# Mutating a minibinder against a Streptomyces SRPBCC protein

The target is an SRPBCC domain-containing protein from Streptomyces.

Target sequence: MPEQQTIPDVRKSVTVAATPEHCFAVFTERPMDWWPPSHVLLKKERAGLAFEPGVGGHYYEWDVEGNRIDWGRVLAWEPGRRLVMTWRIDANWQSVPDDERASRIEVEFIRVDDTHTRVELAHVALERHGEGADRIFRALDGPSPGETLELFAKAI

Starting binder: SKEELKKEAKRRKRWLYRQRKSITKSFKRRLKKVLKKSSGEDKEKDIKKVIKAYKNQMKPLKRVRERHKEYFKDNGSKDEKLFDDN

Predicted starting complex, target first:
């Protein structure tokens, strides 16, 4: 039997003064406004991020020379409530076009009162990356994933 | 529901509009910089790169638009106006 270890999920949250519908819109429609500029996978200057709406949509980054790297696909699209996407970037920062080897990013938008929403983000199923999944976990569990939701909160 | 589909169609139209606007703004800004630079073969190479990047970024939007048209056709009423031409 392979000595496979359970890889923990990475879970982060932030509470913001906005409706769940607005949070969902900012998250999905304006990722360039908040996604960390230091998290660039392409070698040339990043020119954009595209999160295609709806189940089956692709989400990816592109650079000033027109190169593109796909981050994954949308698995669930529930405006104002829930977003699930695959994460198919491996431990070598390469896109692996195989959904069976992709982890998932699950985002929930939870109304906590009339004016505030808690946004919960989880990276789950990290073991699907196979060898190197532990390195991916360590990269995601560090300060950078908290920085992502903090930047999201500032873009509200 | 029919009202939820109308809201979603508006969201996806807004997304396409914002994406086209962003890509066009980036293209115009970059082209303007290249046109100010020195002449010769380097300038021509840089113009070709700017045009290639623009084409590569616009191409997915055509496929996304067609996918949305099929989605609303399959899941919506006979109202073809939910997701029509820009």
């Amino acid at each position: 039997m392979p000595e496979q270890q359970t890889i923990p999920d990475v879970r982060k949250s932030v509470t913001v003064a906005a409706t769940p519908e607005h949070c969902f819109a900012v998250f999905t429609e304006r990722p360039m406004d908040w996604w960390p500029p230091s998290h660039v996978l392409l070698k040339k200057e990043r020119a954009g991020l595209a999160f295609e709406p709806g189940v089956g949509g692709h989400y990816y980054e592109w650079d000033v020379e027109g190169n593109r790297i796909d981050w994954g696909r949308v698995l669930a699209w529930e405006p104002g409530r829930r977003l699930v996407m695959t994460w198919r970037i491996d431990a070598n920062w390469q896109s692996v076009p195989d959904d069976e080897r992709a982890s998932r990013i699950e985002v929930e938008f939870i109304r906590v009162d009339d004016t505030h929403t808690r946004v919960e983000l989880a990276h789950v199923a990290l073991e699907r990356h196979g060898e190197g999944a532990d390195r991916i976990f360590r990269a995601l569990d560090g300060p950078s994933p908290g920085e992502t939701l903090e930047l999201f909160a500032k873009a509200i | 529901s029919k009202e939820e589909l109308k809201k979603e169609a508006k969201r996806r139209k807004r997304w396409l509009y914002r994406q086209r606007k962003s890509i066009t703004k980036s293209f115009k800004r970059r082209l303007k910089k290249v046109l100010k630079k020195s002449s010769g073969e380097d300038k021509e190479k840089d113009i070709k790169k700017v045009i290639k990047a623009y084409k590569n970024q616009m191409k997915p939007l055509k496929r996304v638009r067609e996918r949305h048209k099929e989605y609303f056709k399959d899941n919506g009423s006979k109202d073809e106006k939910l997701f029509d031409d820009n």

All structures and outcomes here are a structural model's predictions, plausible but never checked by experiment.

## 1. R11M

Against the parent, here the starting binder, R11M lost on predicted affinity. R11, in helix 1, had formed a salt bridge with target E29 and rested on P79. Methionine kept P79 and reached F24 but had no charge to offer E29. Binder E8 also lost its hydrogen bond to target W77, so the new packing probably did not repay the polar contacts given up.

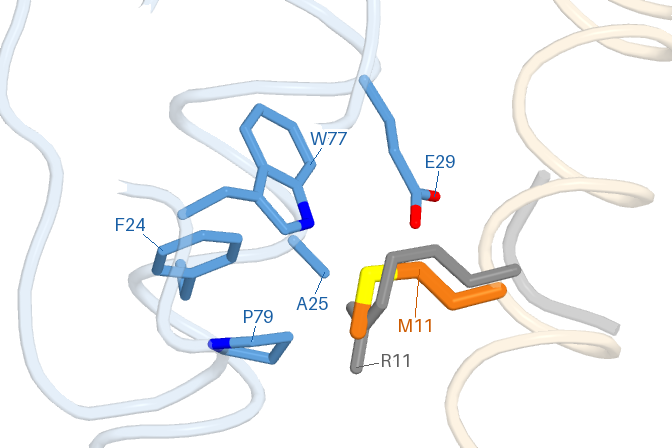
R11M near target F24, E29, W77 and P79, with the old side chain gray, the new one orange and target residues blue. Only one of the repeated predictions is pictured each time, with dashes for its possible hydrogen bonds; the text goes by what most predictions agree on, which may be fewer bonds.

## 2. R18N

Modeling suggested that the binder retained its affinity upon R18N. In helix 1, R18 had paired with target E29 while sitting near the positive target R30. Asparagine made no lasting contact, so an attraction and a repulsion disappeared together and may have canceled. The parent stayed.

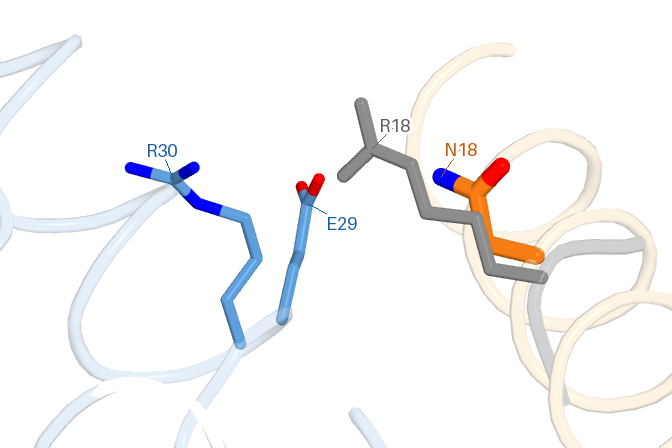
R18N beside target E29 and R30.

## 3. R18M + Q19R + V64A

With these three swapped in, the design ended up a weaker predicted binder. M18 left the target, R19 reached target W62 where glutamine had only grazed L49 and A50, and A64 in helix 2 still touched target E52. Binder R14 lost its salt bridge to E29, possibly leaving that acid short of partners, but no single mutation could be blamed.

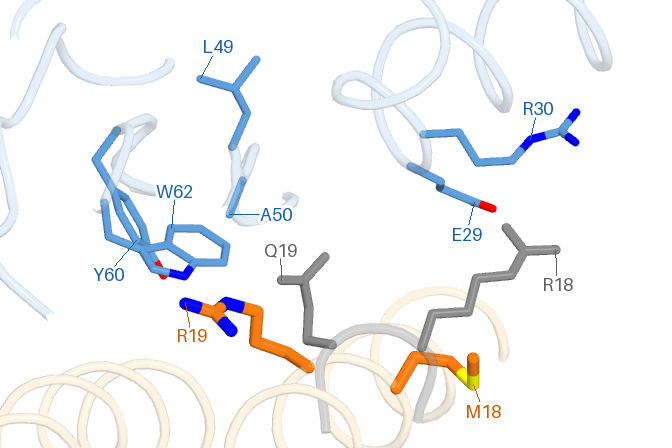
Q19R and R18M with target E29, R30, L49, A50 and W62.

## 4. R12F + K49Y + Q57W

This combination disfavored binding in the model. F12 lay on target P53 as arginine had. In helix 2, Y49 newly engaged target E65, and W57 extended glutamine's contact with W62 to A47, V64 and the D63 backbone. However, binder E8 lost its hydrogen bond to W77 and R11 its salt bridge to E29. Bulk at one end may have unsettled the other.

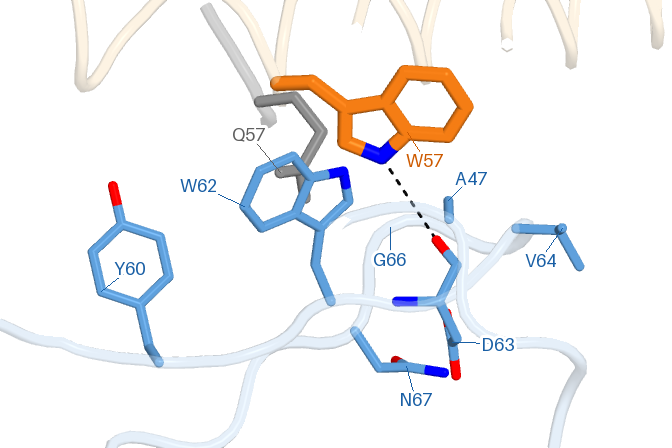
Q57W among target A47, W62, D63 and V64.

## 5. R18A + P60L + R67H

These mutations made predicted binding far weaker, and the model could not place the binder reliably. In the parent, R67 in helix 2 had a salt bridge to target E52 and a hydrogen bond to the V55 backbone, while P60 only brushed the target. Since losing R18 had been tolerated, the shorter, mostly neutral H67 was a reasonable suspect, though P60L could also have contributed.

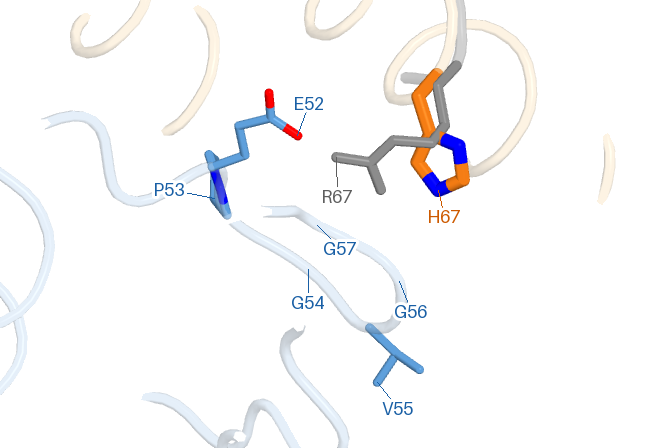
R67H laid onto the parent's pose, near target E52, P53 and V55.

## 6. R18K

The R18K variant tied with the parent on computed affinity and was not kept. Lysine preserved the charge but only skimmed target E29, and binder W15 slipped off target A50. As with asparagine, the arginine's salt bridge looked dispensable.

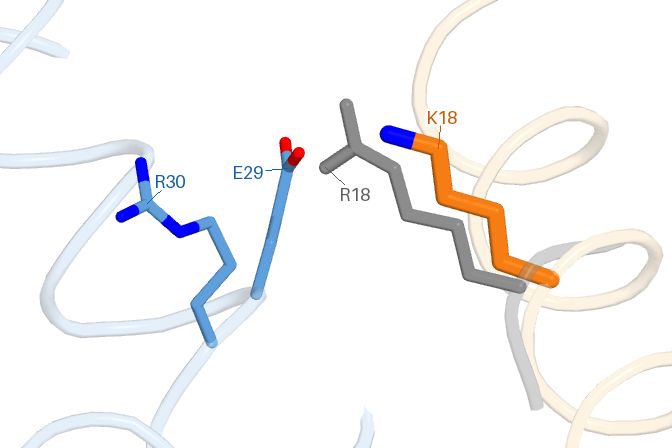
R18K beside target E29 and R30.

## 7. R12I

Upon R12I, the modeled binder lost affinity. Isoleucine still touched target P53, but binder H68 lost that proline and W15 lost target A50. A branched hydrophobic residue here may have disturbed how both helices met the P53 loop.

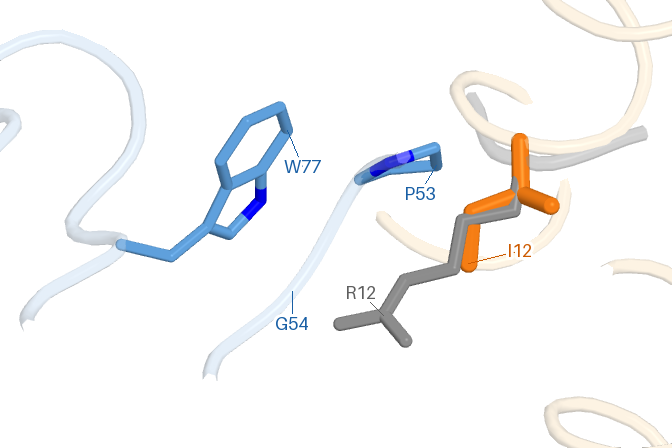
R12I near target P53, G54 and W77.

## 8. R67Y

Swapping in R67Y gave a much weaker predicted binder, with no trustworthy pose. Tyrosine could not reproduce arginine's salt bridge to target E52 and was unlikely to match its hydrogen bond to the V55 backbone. This single mutation pointed to R67 as an anchor and strengthened the suspicion against R67H.

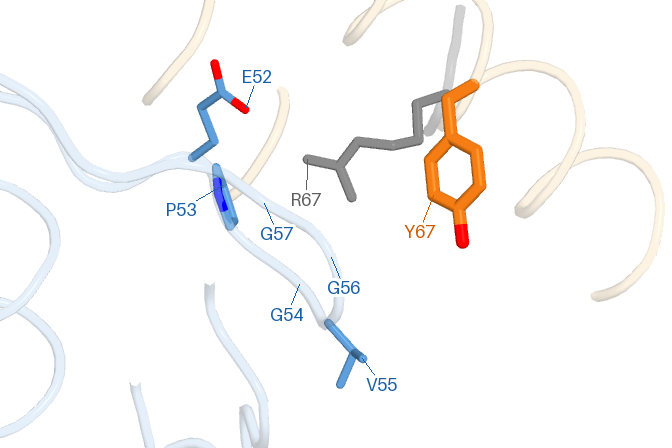
R67Y by target E52, P53 and V55.

## 9. K81E

K81E, in the binder's C-terminal loop, had a neutral influence on predicted binding. Neither side chain held on to the target, which probably explains why reversing the charge mattered so little. Binder Q19 settled against target A50, but the parent stayed.

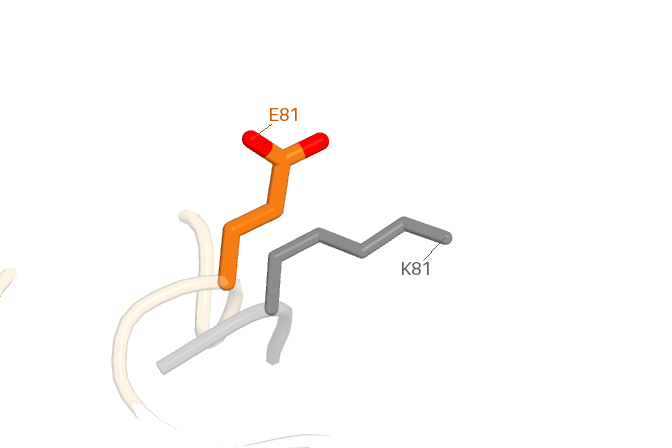
K81E, with no target residue close enough to be drawn.

## 10. E8K + R18A + P60E

This set made computed binding far weaker and left the pose uncertain. It replaced E8, the hydrogen-bond partner of target W77, removed R18 from E29, and put an acid at position 60, near target E52. Either E8K or charge repulsion from P60E could have hurt, but they were not separated.

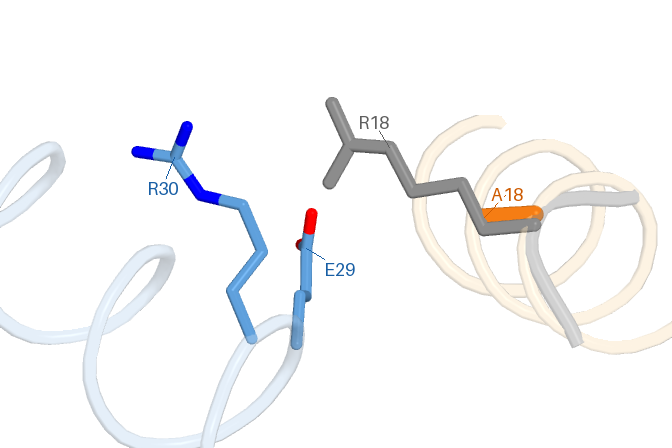
R18A laid onto the parent's pose, beside target E29 and R30.

## 11. W15F

Against the parent, W15F won on predicted affinity. W15, in helix 1, had covered target A50, F51, E52 and P53 and donated a hydrogen bond to the F51 backbone. Phenylalanine kept that packing without the hydrogen bond. Binder S22 gained target W62, while binder R30 shifted its packing from target V64 to E65. The smaller ring may have let the helix sit more snugly. This design became the parent.

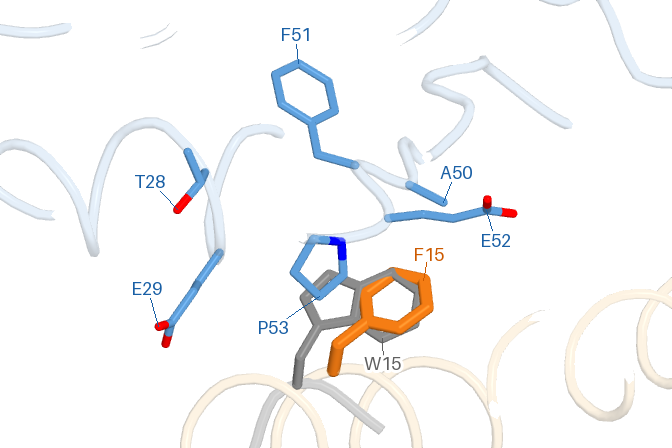
W15F against target A50, F51, E52 and P53.

## 12. R12K + F15W + R18K

Modeling suggested a large loss of affinity with these mutations, and no dependable pose emerged. F15W undid the previous gain, and R18K had been neutral on the starting binder. That cast suspicion on R12K, over target P53, or on the combination, but the parent's contacts did not explain so steep a drop.

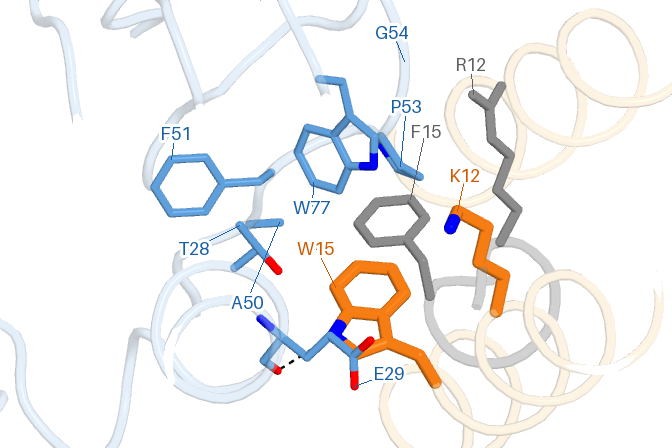
F15W and R12K near target A50, F51, P53 and W77.

## 13. N56K + V64T + H68F

With these helix 2 mutations, the design ended up a stronger predicted binder. K56 reached target G66, whereas asparagine had made no stable contact. T64 kept valine's packing on target E52 and added a hydrogen bond, as suits a hydroxyl beside a carboxylate. F68 replaced histidine on P53, offering the proline a less polar ring.

In helix 1, Q19 gained hydrogen bonds to target W62 and the L49 backbone, while binder S26 lost W62 and binder R30 lost E65. The credit could not be divided, and all three mutations joined W15F in the new parent.

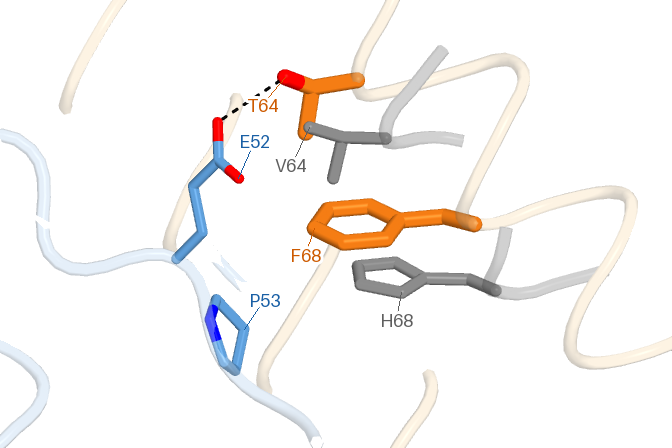
V64T and H68F against target E52 and P53.

## 14. S26F

S26F disfavored binding in the model. Serine, in helix 1, had hardly reached target A47 and V64, whereas phenylalanine pressed on both and on W62. Binder F27 also met W62, but Q19 lost its hydrogen bond to that tryptophan and S22 lost its packing there. The ring apparently displaced better interactions than it supplied.

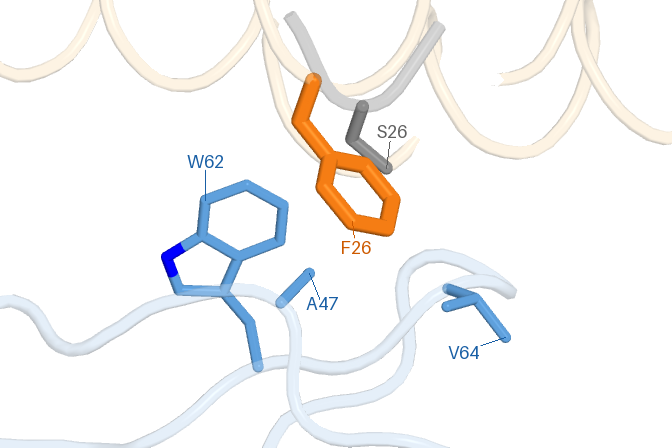
S26F against target A47, W62 and V64.

## 15. R11M + Y17R + D85Q

These mutations made predicted binding weaker. Binder positions 17 and 85 stayed clear of the target. M11 traded arginine's contact with target P79 for P53 and W77, and the hydrogen bonds from binder E8 to W77 and Q19 to the L49 backbone disappeared. R11 had no steady salt bridge in this parent, so disruption around W77, also seen in design 1, seemed the likelier cause.

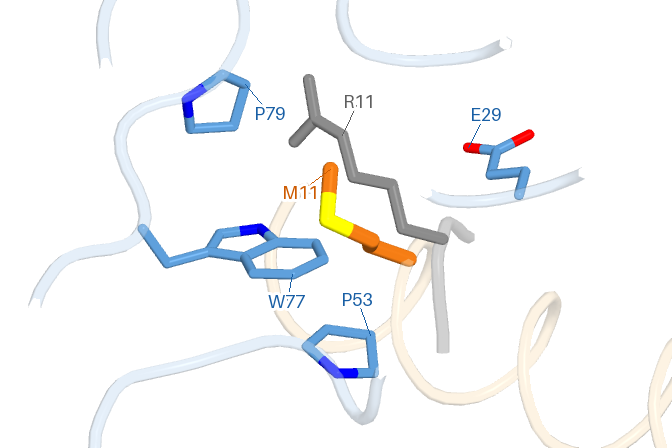
R11M near target E29, P53, W77 and P79.

## 16. R11M + S26F + K37N

This variant lost to the parent on computed affinity. M11 kept target P79 and added P53 and W77, F26 covered A47, W62 and V64, and binder position 37 remained out of contact. Binder E8 and Q19 again lost their hydrogen bonds to W77 and L49. Two individually unfavorable mutations did not rescue each other.

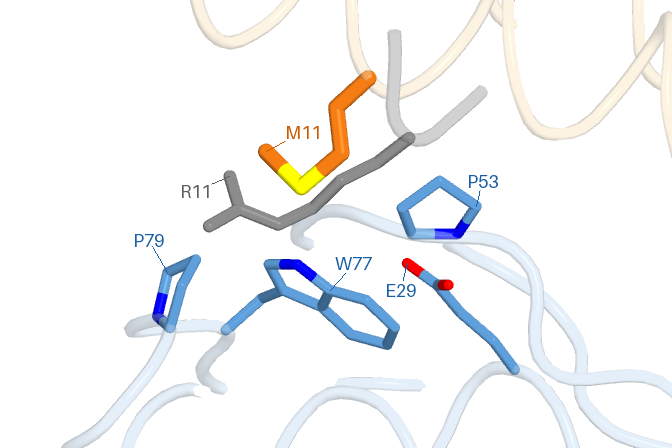
R11M beside target E29, P53, W77 and P79.

## 17. R11M + S26F + D46E

Modeling suggested that the binder lost affinity upon these mutations. M11 moved from target P79 to P53 and W77, F26 again covered A47, W62 and V64, and binder position 46 touched nothing on the target. Binder R30 gained a salt bridge to target E45, which apparently did not offset losing the same E8 and Q19 hydrogen bonds.

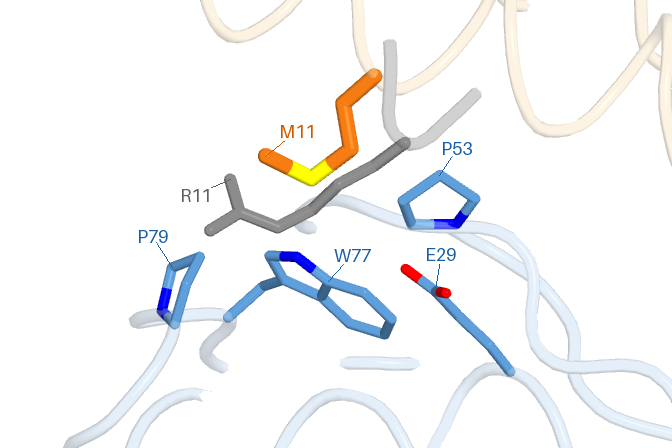
R11M with target E29, P53, W77 and P79.

## The best design and what this target wants

Design 13, carrying W15F + N56K + V64T + H68F, was the best. Its predicted binding was far better than the starting binder's, and its interface was modeled with confidence.

Final binder: SKEELKKEAKRRKRFLYRQRKSITKSFKRRLKKVLKKSSGEDKEKDIKKVIKAYKKQMKPLKRTRERFKEYFKDNGSKDEKLFDDN

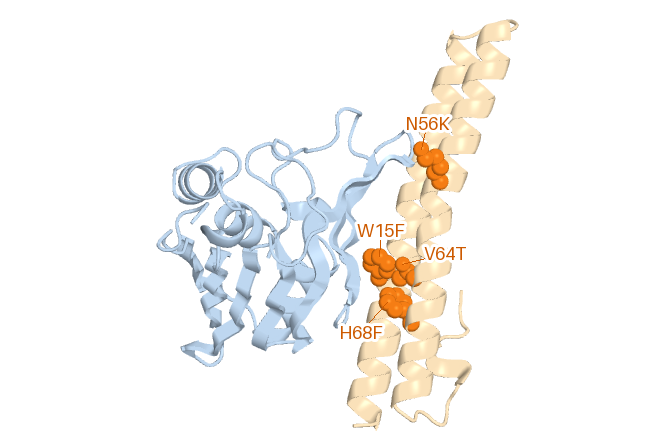
The final complex, with the target pale blue, the binder pale orange and the mutated side chains as orange spheres.

The predictions favored building around the target's A50–P53 stretch. Binder position 15 did better with phenylalanine than tryptophan, and R67, paired with target E52, looked hardest to replace. A hydroxyl at binder position 64 for E52, an aromatic ring at 68 for P53 and lysine at 56 for G66 were favored as a set.

They also favored keeping binder R11, R12 and the polar contacts of helix 1: E8 with target W77, R14 with E29, and Q19 with L49 and W62. Binder S22, I23 and Q57 covered target W62, where position 26 did better staying small. Position 18 tolerated asparagine or lysine, and 81 a charge reversal.

The main thing to avoid, by these predictions, was hydrophobic packing gained at the expense of existing polar contacts, as with R11M and S26F.